Scientist: The target is a DUF3024 domain-containing protein from Pseudomonadota: MSSVPDFTDSERWVVASALKERYGKDVETQDVETEIRLFTDDRELTVCPGIYWEDSDGCHFIVSKTGESRYRCMFFYRVLRRYSTGKEEYDNLGDCIVSLLRVQADHASTGEGKDAPY

The starting nanobody, numbered sequentially, is: EVQLVESGGGLVQPGGSLTLSCAASGSISSFDFVAWYRQAPGKKRELVAGIINEDVIVYMDSVKGRFTISRDNAKNSVYLQMNSLRAEDTAVYYCAAYTEDDDDDDGGYFYWGQGTLVTVSS

Predicted complex (target, then binder):
Amino acid sequence: MSSVPDFTDSERWVVASALKERYGKDVETQDVETEIRLFTDDRELTVCPGIYWEDSDGCHFIVSKTGESRYRCMFFYRVLRRYSTGKEEYDNLGDCIVSLLRVQADHASTGEGKDAPY
Amino acid sequence: EVQLVESGGGLVQPGGSLTLSCAASGSISSFDFVAWYRQAPGKKRELVAGIINEDVIVYMDSVKGRFTISRDNAKNSVYLQMNSLRAEDTAVYYCAAYTEDDDDDDGGYFYWGQGTLVTVSS
Repeated sequence: MSSVPDFTDSERWVVASALKERYGKDVETQDVETEIRLFTDDRELTVCPGIYWEDSDGCHFIVSKTGESRYRCMFFYRVLRRYSTGKEEYDNLGDCIVSLLRVQADHASTGEGKDAPY
Repeated sequence: EVQLVESGGGLVQPGGSLTLSCAASGSISSFDFVAWYRQAPGKKRELVAGIINEDVIVYMDSVKGRFTISRDNAKNSVYLQMNSLRAEDTAVYYCAAYTEDDDDDDGGYFYWGQGTLVTVSS
């Protein structure tokens, strides 16, 4: 069983600070466990700590810590689609979050007209 | 139009088990993201468990080791096995699913079920 250490207080502060800068307010996050196939030839998933949040536009975000100073991120738009930054893994959490939010902002600005059915 | 129908909710004692089921009606044969969310009275809806493209499985920390999400693509169904239930698991549980359009646009369709109530009480 893989045992990636949890996010440190410093890492959590980085996430909270980046979200506050982007949205202009504190953003409530949810701690999750993610199970990820880290490499294409792995036969088992690796258990990684994760941080999940939603923004007011219905976008869902996940950042996973895949190792010491290693991170992966993805988002699902309001009418959800899994998206990534194009970079599979980051060695700096701040860069990961900034890239994630920038890619989502660029995607939202393309004029997607679909709304969630609710 | 795709609709999701949850079933399996009910009243159960602490330490008990329930299996929630979510069946899709309509013509969609697969989903890129399937998940269970829950909302307790007076609380924000929260992610319980999810499966992303069979590559990533997600559990909220408080349910890991107790709950198991699974899917059966042949039946177009999603399940949540809930074991070792606690009073704090009391909530309305919602099935959610996401699929892309066939035409590879940047968006897709997100579907919610009506919810099924789970009450954990002695």

Colleague: All structures and binding outcomes here are computed predictions, not laboratory measurements.

Scientist: What does I52V/D105N/D106P do? Binder I52 in CDR2 touches target F76 and R82, while CDR3's D105 and D106 lie by target E112.

Colleague: Predicted affinity holds steady, so the starting design remains the parent. Valine keeps both contacts, and the new CDR3 residues make no lasting ones. Removing acids near target E112 apparently offers little.

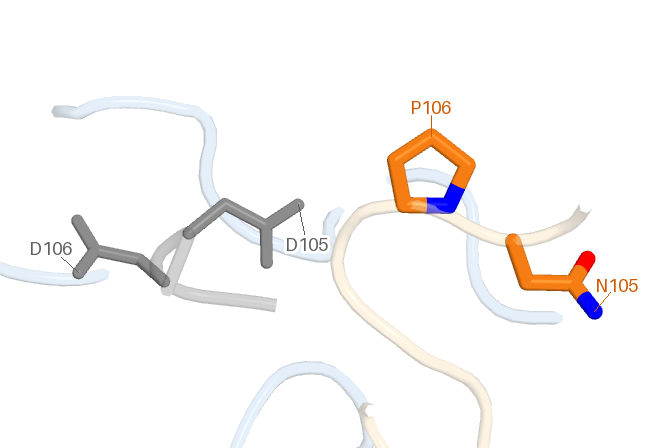
D106P and D105N, old binder overlaid on the new pose, with old side chains gray, new ones orange and no target residue (otherwise blue) close enough to draw. Dashes in these pictures mark polar contacts in a single prediction; a bond that most other predictions lack is treated as absent in the text.

Scientist: And I52T/E100D? CDR3's E100 forms a salt bridge with target R81.

Colleague: Predicted affinity is about the same. The shorter acid keeps that bridge, while threonine only grazes target M74 and F76. A new bridge from binder E54 to target R82 may compensate.

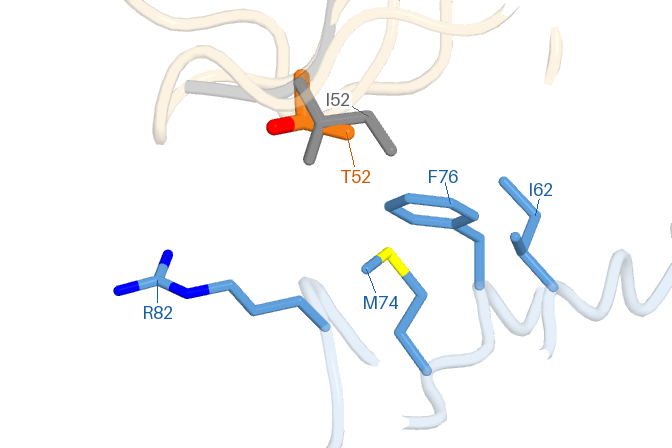
I52T beside target I62, M74, F76 and R82.

Scientist: What about Y59K/G107Y? CDR2's Y59 pairs backbones with target E33, and CDR3's G107 brushes target V79.

Colleague: There is no real change in predicted affinity. Lysine keeps the pairing and bridges to target E35, and the new tyrosine rests on target V79, yet these additions bring no evident benefit.

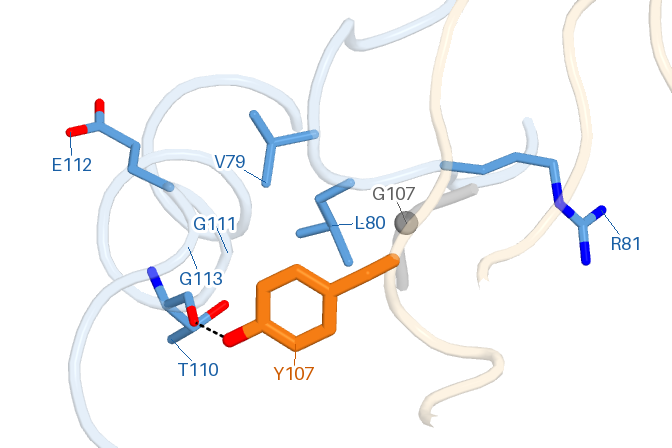
G107Y with target V79, L80, R81 and E112.

Scientist: How does I52M/D104L/D105P fare? Unlike the other two positions, CDR3's D104 has no regular target neighbor.

Colleague: Predicted affinity decreases. Methionine touches target F76 but not R82, and neither new CDR3 residue engages. The pose shifts, separating binder L47 from target Q30 and Y52, which may contribute.

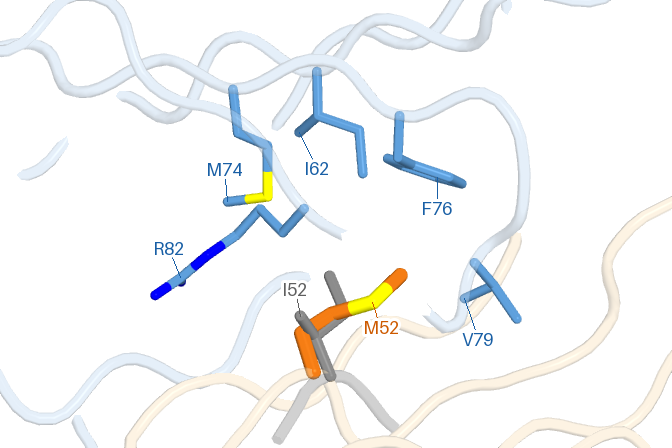
I52M among target I62, M74, F76, V79 and R82.

Scientist: Take Y98Q/E100Y/D104Y, all in CDR3. Y98 lies against target V79 and L80, hydrogen bonding to the latter's backbone, and E100 bridges to target R81.

Colleague: This variant lowers predicted affinity. Glutamine bonds to the backbone of target V79 and L80 but no longer packs against L80. Binder Y100 touches target R81 without a charge pair, and binder Y104 stays free. The lost packing and bridge may matter together.

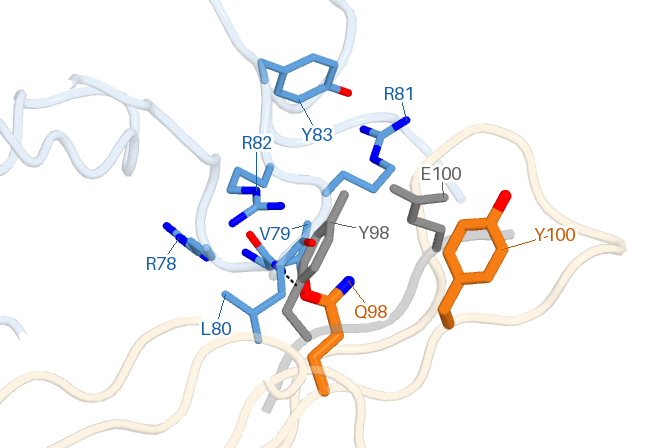
Y98Q and E100Y along the target stretch from R78 to Y83.

Scientist: And Y59R/D105L/Y111E? Binder Y59 pairs with target E33, D105 sits near target E112, and CDR3's Y111 has no stable contact.

Colleague: Predicted affinity stays level. Arginine adds salt bridges to target E33 and E35, leucine skims target Y118, and glutamate finds no partner. The pose shifts and binder E100 loses its bridge to target R81, perhaps offsetting the gains.

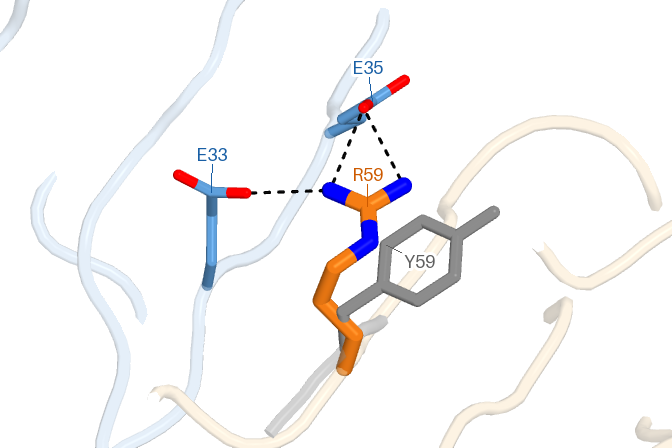
Y59R with target E33 and E35.

Scientist: What happens with D55F/V58S/D106I? In CDR2, D55 bridges to target R82 and V58 covers target V32 and T34. Binder D106 touches target E112.

Colleague: Predicted affinity decreases sharply. No reliable pose emerges, so new contacts cannot be read. Losing both a charge pair and nonpolar packing against the target strand is a plausible cause.

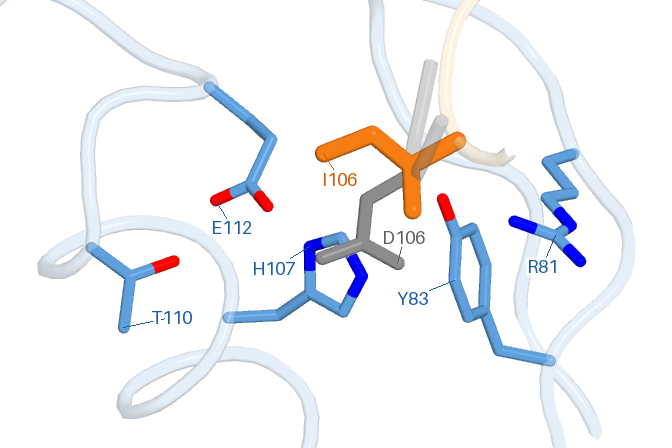
D106I with target R81, Y83, H107, T110 and E112.

Scientist: How about D104W/D106L/F110I in CDR3? D104 is free, D106 meets target E112, and F110 leans on target V79.

Colleague: Predicted affinity goes down. Tryptophan finds no partner, leucine grazes target A116 and P117, and isoleucine contacts target R78 and V79. Binder L47 loses its hydrogen bond to target Q30, but the contacts give no clear explanation.

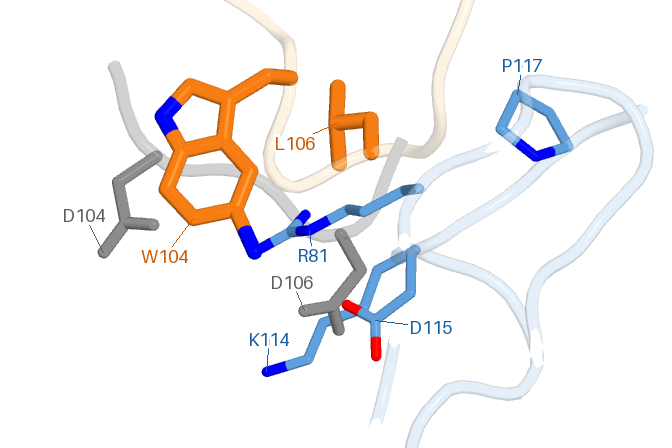
D106L and D104W, old binder overlaid on the new pose, with target R81, K114, D115 and P117.

Scientist: And I52V/Y98W, where the isoleucine touches target F76 and R82, and the tyrosine target V79 and L80?

Colleague: Predicted affinity is essentially unchanged, and the starting design is still the parent. Valine also reaches target M74. Tryptophan lies against target L80 and R81 and bonds to the backbone of target Y77, seemingly an even trade.

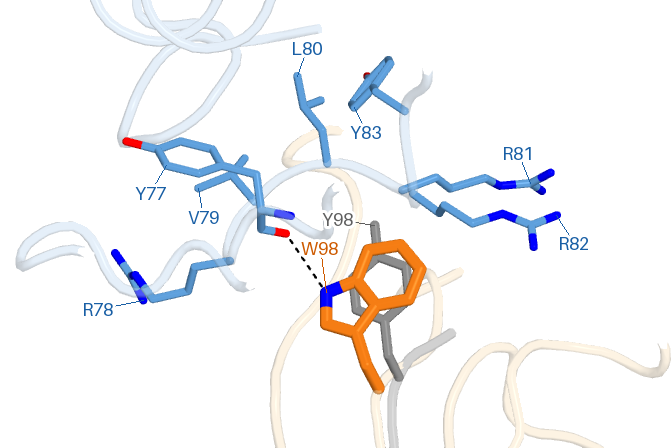
Y98W beside the target stretch from Y77 to Y83.

Scientist: What does Y59W/D105Y do? Binder Y59 shares a backbone hydrogen bond with target E33, and binder D105 is close to target E112.

Colleague: It decreases predicted affinity. Tryptophan keeps the backbone bond and spreads over target E33, E35 and V47, while the new tyrosine just reaches target K114. Binder I57 loses its packing with target L45, so the large ring may disturb its neighbors along the strand.

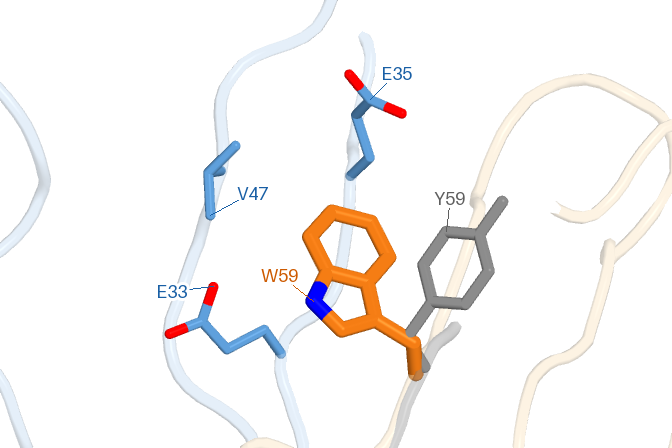
Y59W with target E33, E35 and V47.

Scientist: What of F33Y/Y98E? CDR1's F33 touches target L80, as binder Y98 does.

Colleague: Predicted affinity increases greatly, and this variant becomes the parent. In a shifted pose, binder Y33 spans target V79, L80 and R81, binder E98 bridges to target R81, and framework Y37 bonds to the backbone of target R78. An acid probably suits this arginine-rich loop, though neither edit is tested alone.

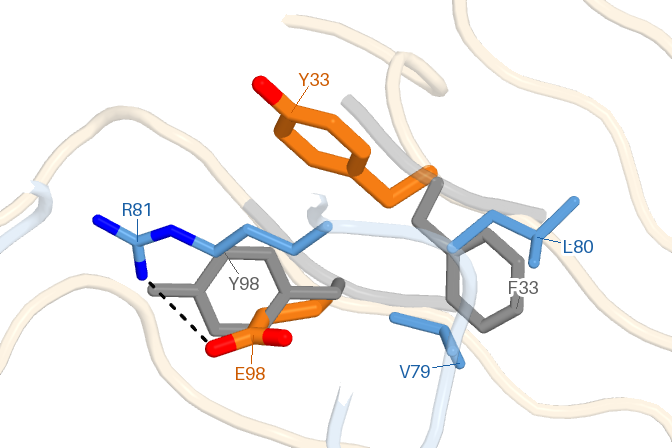
Y98E and F33Y, old binder overlaid on the new pose, with target V79, L80 and R81.

Scientist: How does I52L/D55N compare? In this parent, binder I52 contacts target M74, L80 and R82, and binder D55 holds target R37 through a backbone bond and a salt bridge.

Colleague: Predicted affinity falls. Leucine keeps target L80 and R82 but misses M74. Asparagine still hydrogen bonds to target R37 but cannot pair charges with it, which may account for part of the loss.

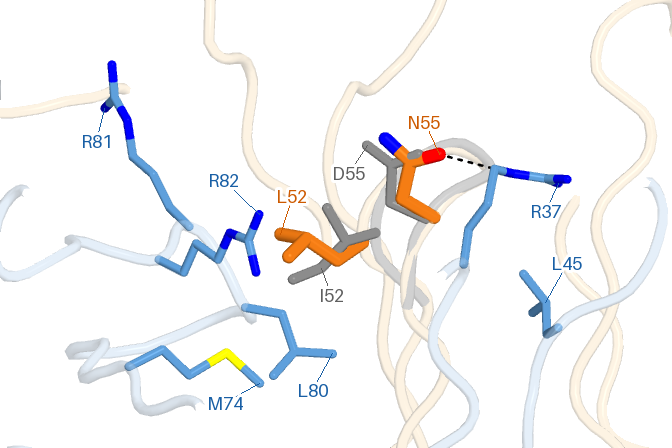
D55N and I52L with target R37, M74, L80 and R82.

Scientist: And Y33D/A35L in CDR1? Y33 lies across target V79, L80 and R81, and A35 sits against target V79.

Colleague: The result is a large decrease in predicted affinity. Aspartate bridges to target R82 but gives up the ring's packing, and leucine still meets target V79. Binder I52 and V58 both lose target L80. A charge pair seems a poor substitute for covering this loop, and the bulkier leucine may also displace it.

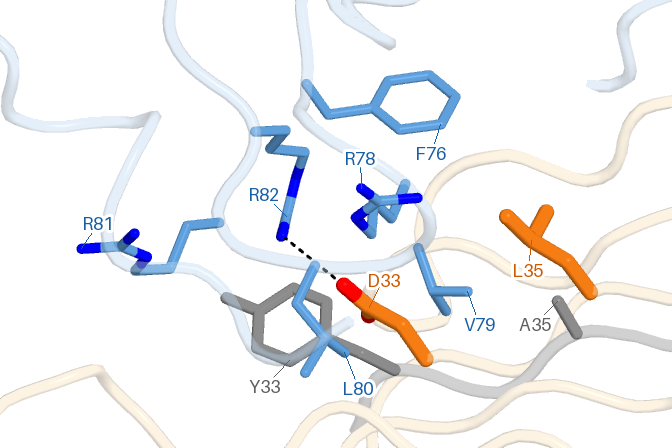
Y33D and A35L with target V79, L80, R81 and R82.

Scientist: What about S29F/D106N? Neither CDR1's S29 nor CDR3's D106 has a lasting target contact in this parent.

Colleague: Predicted affinity increases, and both edits are carried forward. The new residues also stay clear of the target, so direct contacts do not explain the gain. Binder Y37 and A96 now touch target V79 while binder F110 leaves it, suggesting an indirect adjustment.

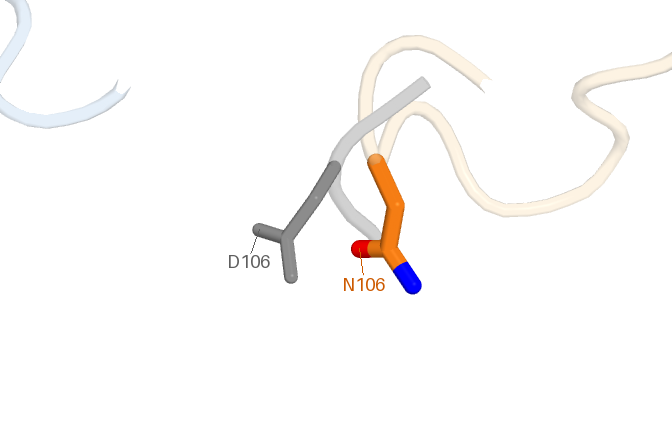
D106N, with no target residue near enough to draw.

Scientist: Consider D32N/Y33F/E98Y. CDR1's D32 is free, and binder Y33 touches target L80 and R81. Binder E98 now bridges to target R78 and bonds to the backbone of target V79, L80 and R81.

Colleague: Predicted affinity drops steeply. The pose shifts, phenylalanine moves to target F76, tyrosine holds only target L80, and asparagine stays free. Binder Y37 loses its bonds to the loop. Since positions 33 and 98 revert to their starting residues, this supports the idea that binder Y33 and E98 secure the loop together.

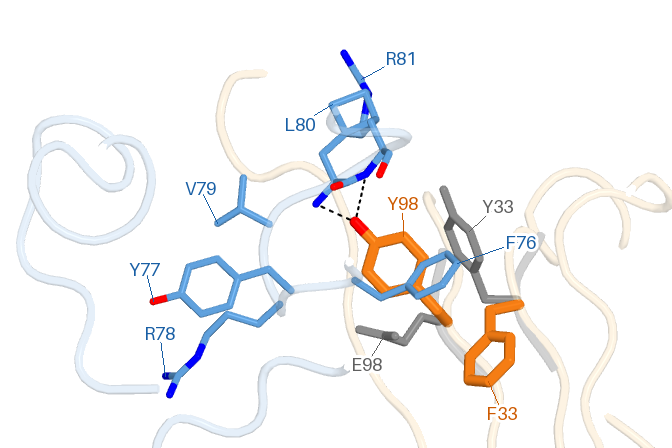
E98Y and Y33F, old binder overlaid on the new pose, with the target stretch from F76 to R81.

Scientist: And I52L/E54I/E98W? Binder I52 meets target M74, L80 and R82, the backbone of CDR2's E54 bonds to target R37, and binder E98 grips the target loop from R78 to R81.

Colleague: This variant greatly decreases predicted affinity. With the pose altered, leucine lies against target I62, M74 and F76, isoleucine hardly reaches target R37, and tryptophan sits on target Y77 and R78. Binder Y33 loses target L80 and R81. Tryptophan is tolerated in place of the original Y98, so the missing acid may matter more here than bulk.

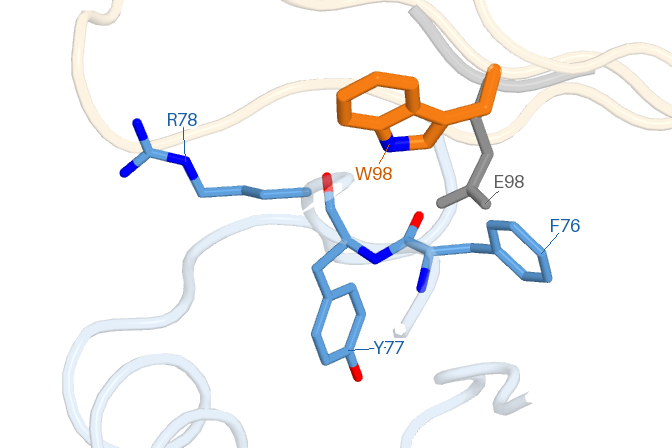
E98W, old binder overlaid on the new pose, with target F76, Y77 and R78.

Scientist: What comes of I52E/V56F/E100D? Binder I52 has those same three contacts, CDR2's V56 touches only target I36, and binder E100 no longer has a regular partner.

Colleague: Predicted affinity rises, making this the parent. Glutamate bridges to target R82 and bonds to its backbone while still touching target L80. Phenylalanine reaches target T34, I36, M74, L80 and R82, and aspartate stays free. The ring plausibly fills space between the target's strands and loop, though the edits' contributions are not separated.

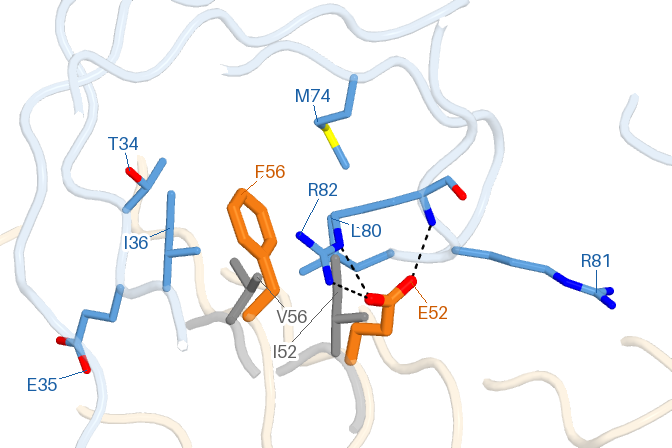
V56F and I52E with target T34, I36, M74, L80 and R82.

Scientist: How about G50N/I57V in CDR2? G50 just brushes target L80. I57 pairs backbones with target E35 and rests against target E35 and L45.

Colleague: Predicted affinity decreases. Asparagine meets target V79 and L80, while valine keeps the backbone bond without the packing. Binder E52 also loses part of its hold on target R82. Crowding at position 50 and shorter reach at 57 could both contribute.

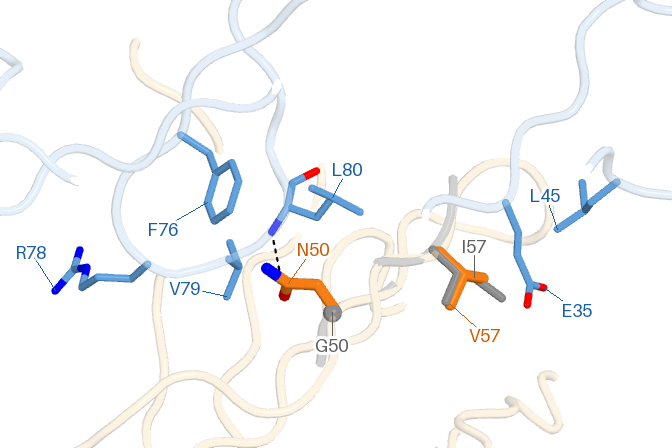
I57V and G50N with target E35, L45, V79 and L80.

Scientist: And E52V/F56Y/Y59F? Binder E52 bridges to target R82, binder F56 covers the patch around target I36 and M74, and binder Y59 pairs with and leans on target E33.

Colleague: Predicted affinity hardly moves, so the parent stays. Valine touches only target L80, tyrosine keeps the ring's contacts except target R82, and phenylalanine retains the backbone bond. The charge at 52 therefore seems dispensable with an aromatic ring at 56.

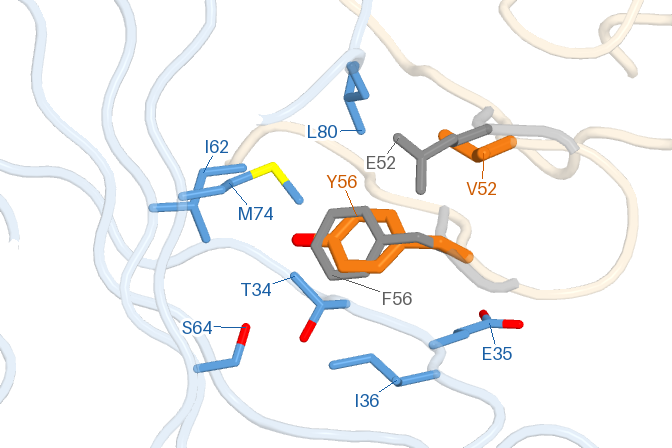
F56Y and E52V with target T34, I36, M74 and L80.

Scientist: Which design is best overall?

Colleague: The one carrying S29F/F33Y/I52E/V56F/Y98E/E100D/D106N, with a confidently modelled interface and far higher predicted affinity than the start: EVQLVESGGGLVQPGGSLTLSCAASGSIFSFDYVAWYRQAPGKKRELVAGIENEDFIVYMDSVKGRFTISRDNAKNSVYLQMNSLRAEDTAVYYCAAETDDDDDDNGGYFYWGQGTLVTVSS

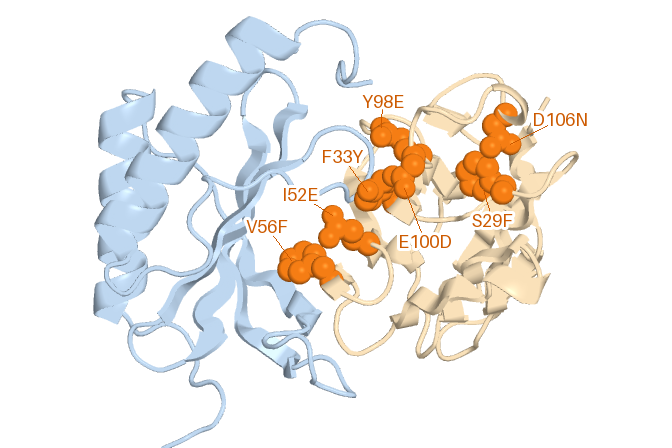
The final complex, with the target pale blue, the binder pale orange and side chains that differ from the start as orange spheres.

Scientist: What does this target want from a binder?

Colleague: The predictions favor holding two features. One is the target loop from R78 to R82, where arginines flank the nonpolar V79 and L80. The strongest evidence is for binder tyrosine at 33 together with glutamate at 98, supplying packing and opposite charge, with binder Y37 and F110 alongside.

The other is the target strand around E33 and E35, which pairs backbones with binder positions 59 and 57. Here the predictions favor keeping the binder's nonpolar I57 and V58, and an acid at 55 facing target R37. A phenylalanine or tyrosine at binder 56 links strand and loop. Position 52 accepts glutamate or valine, and 59 accepts several side chains, with no evident reward for positive charge.

Because edits come in groups, the things to avoid are less certain. Predicted affinity is lower in variants that remove the ring at binder 33, remove the acid at 55 or 98, enlarge 35 or 50, shorten 57, make 58 polar or put tryptophan at 59. Bulky side chains at binder 104 and 105 find little to hold and bring no predicted gain.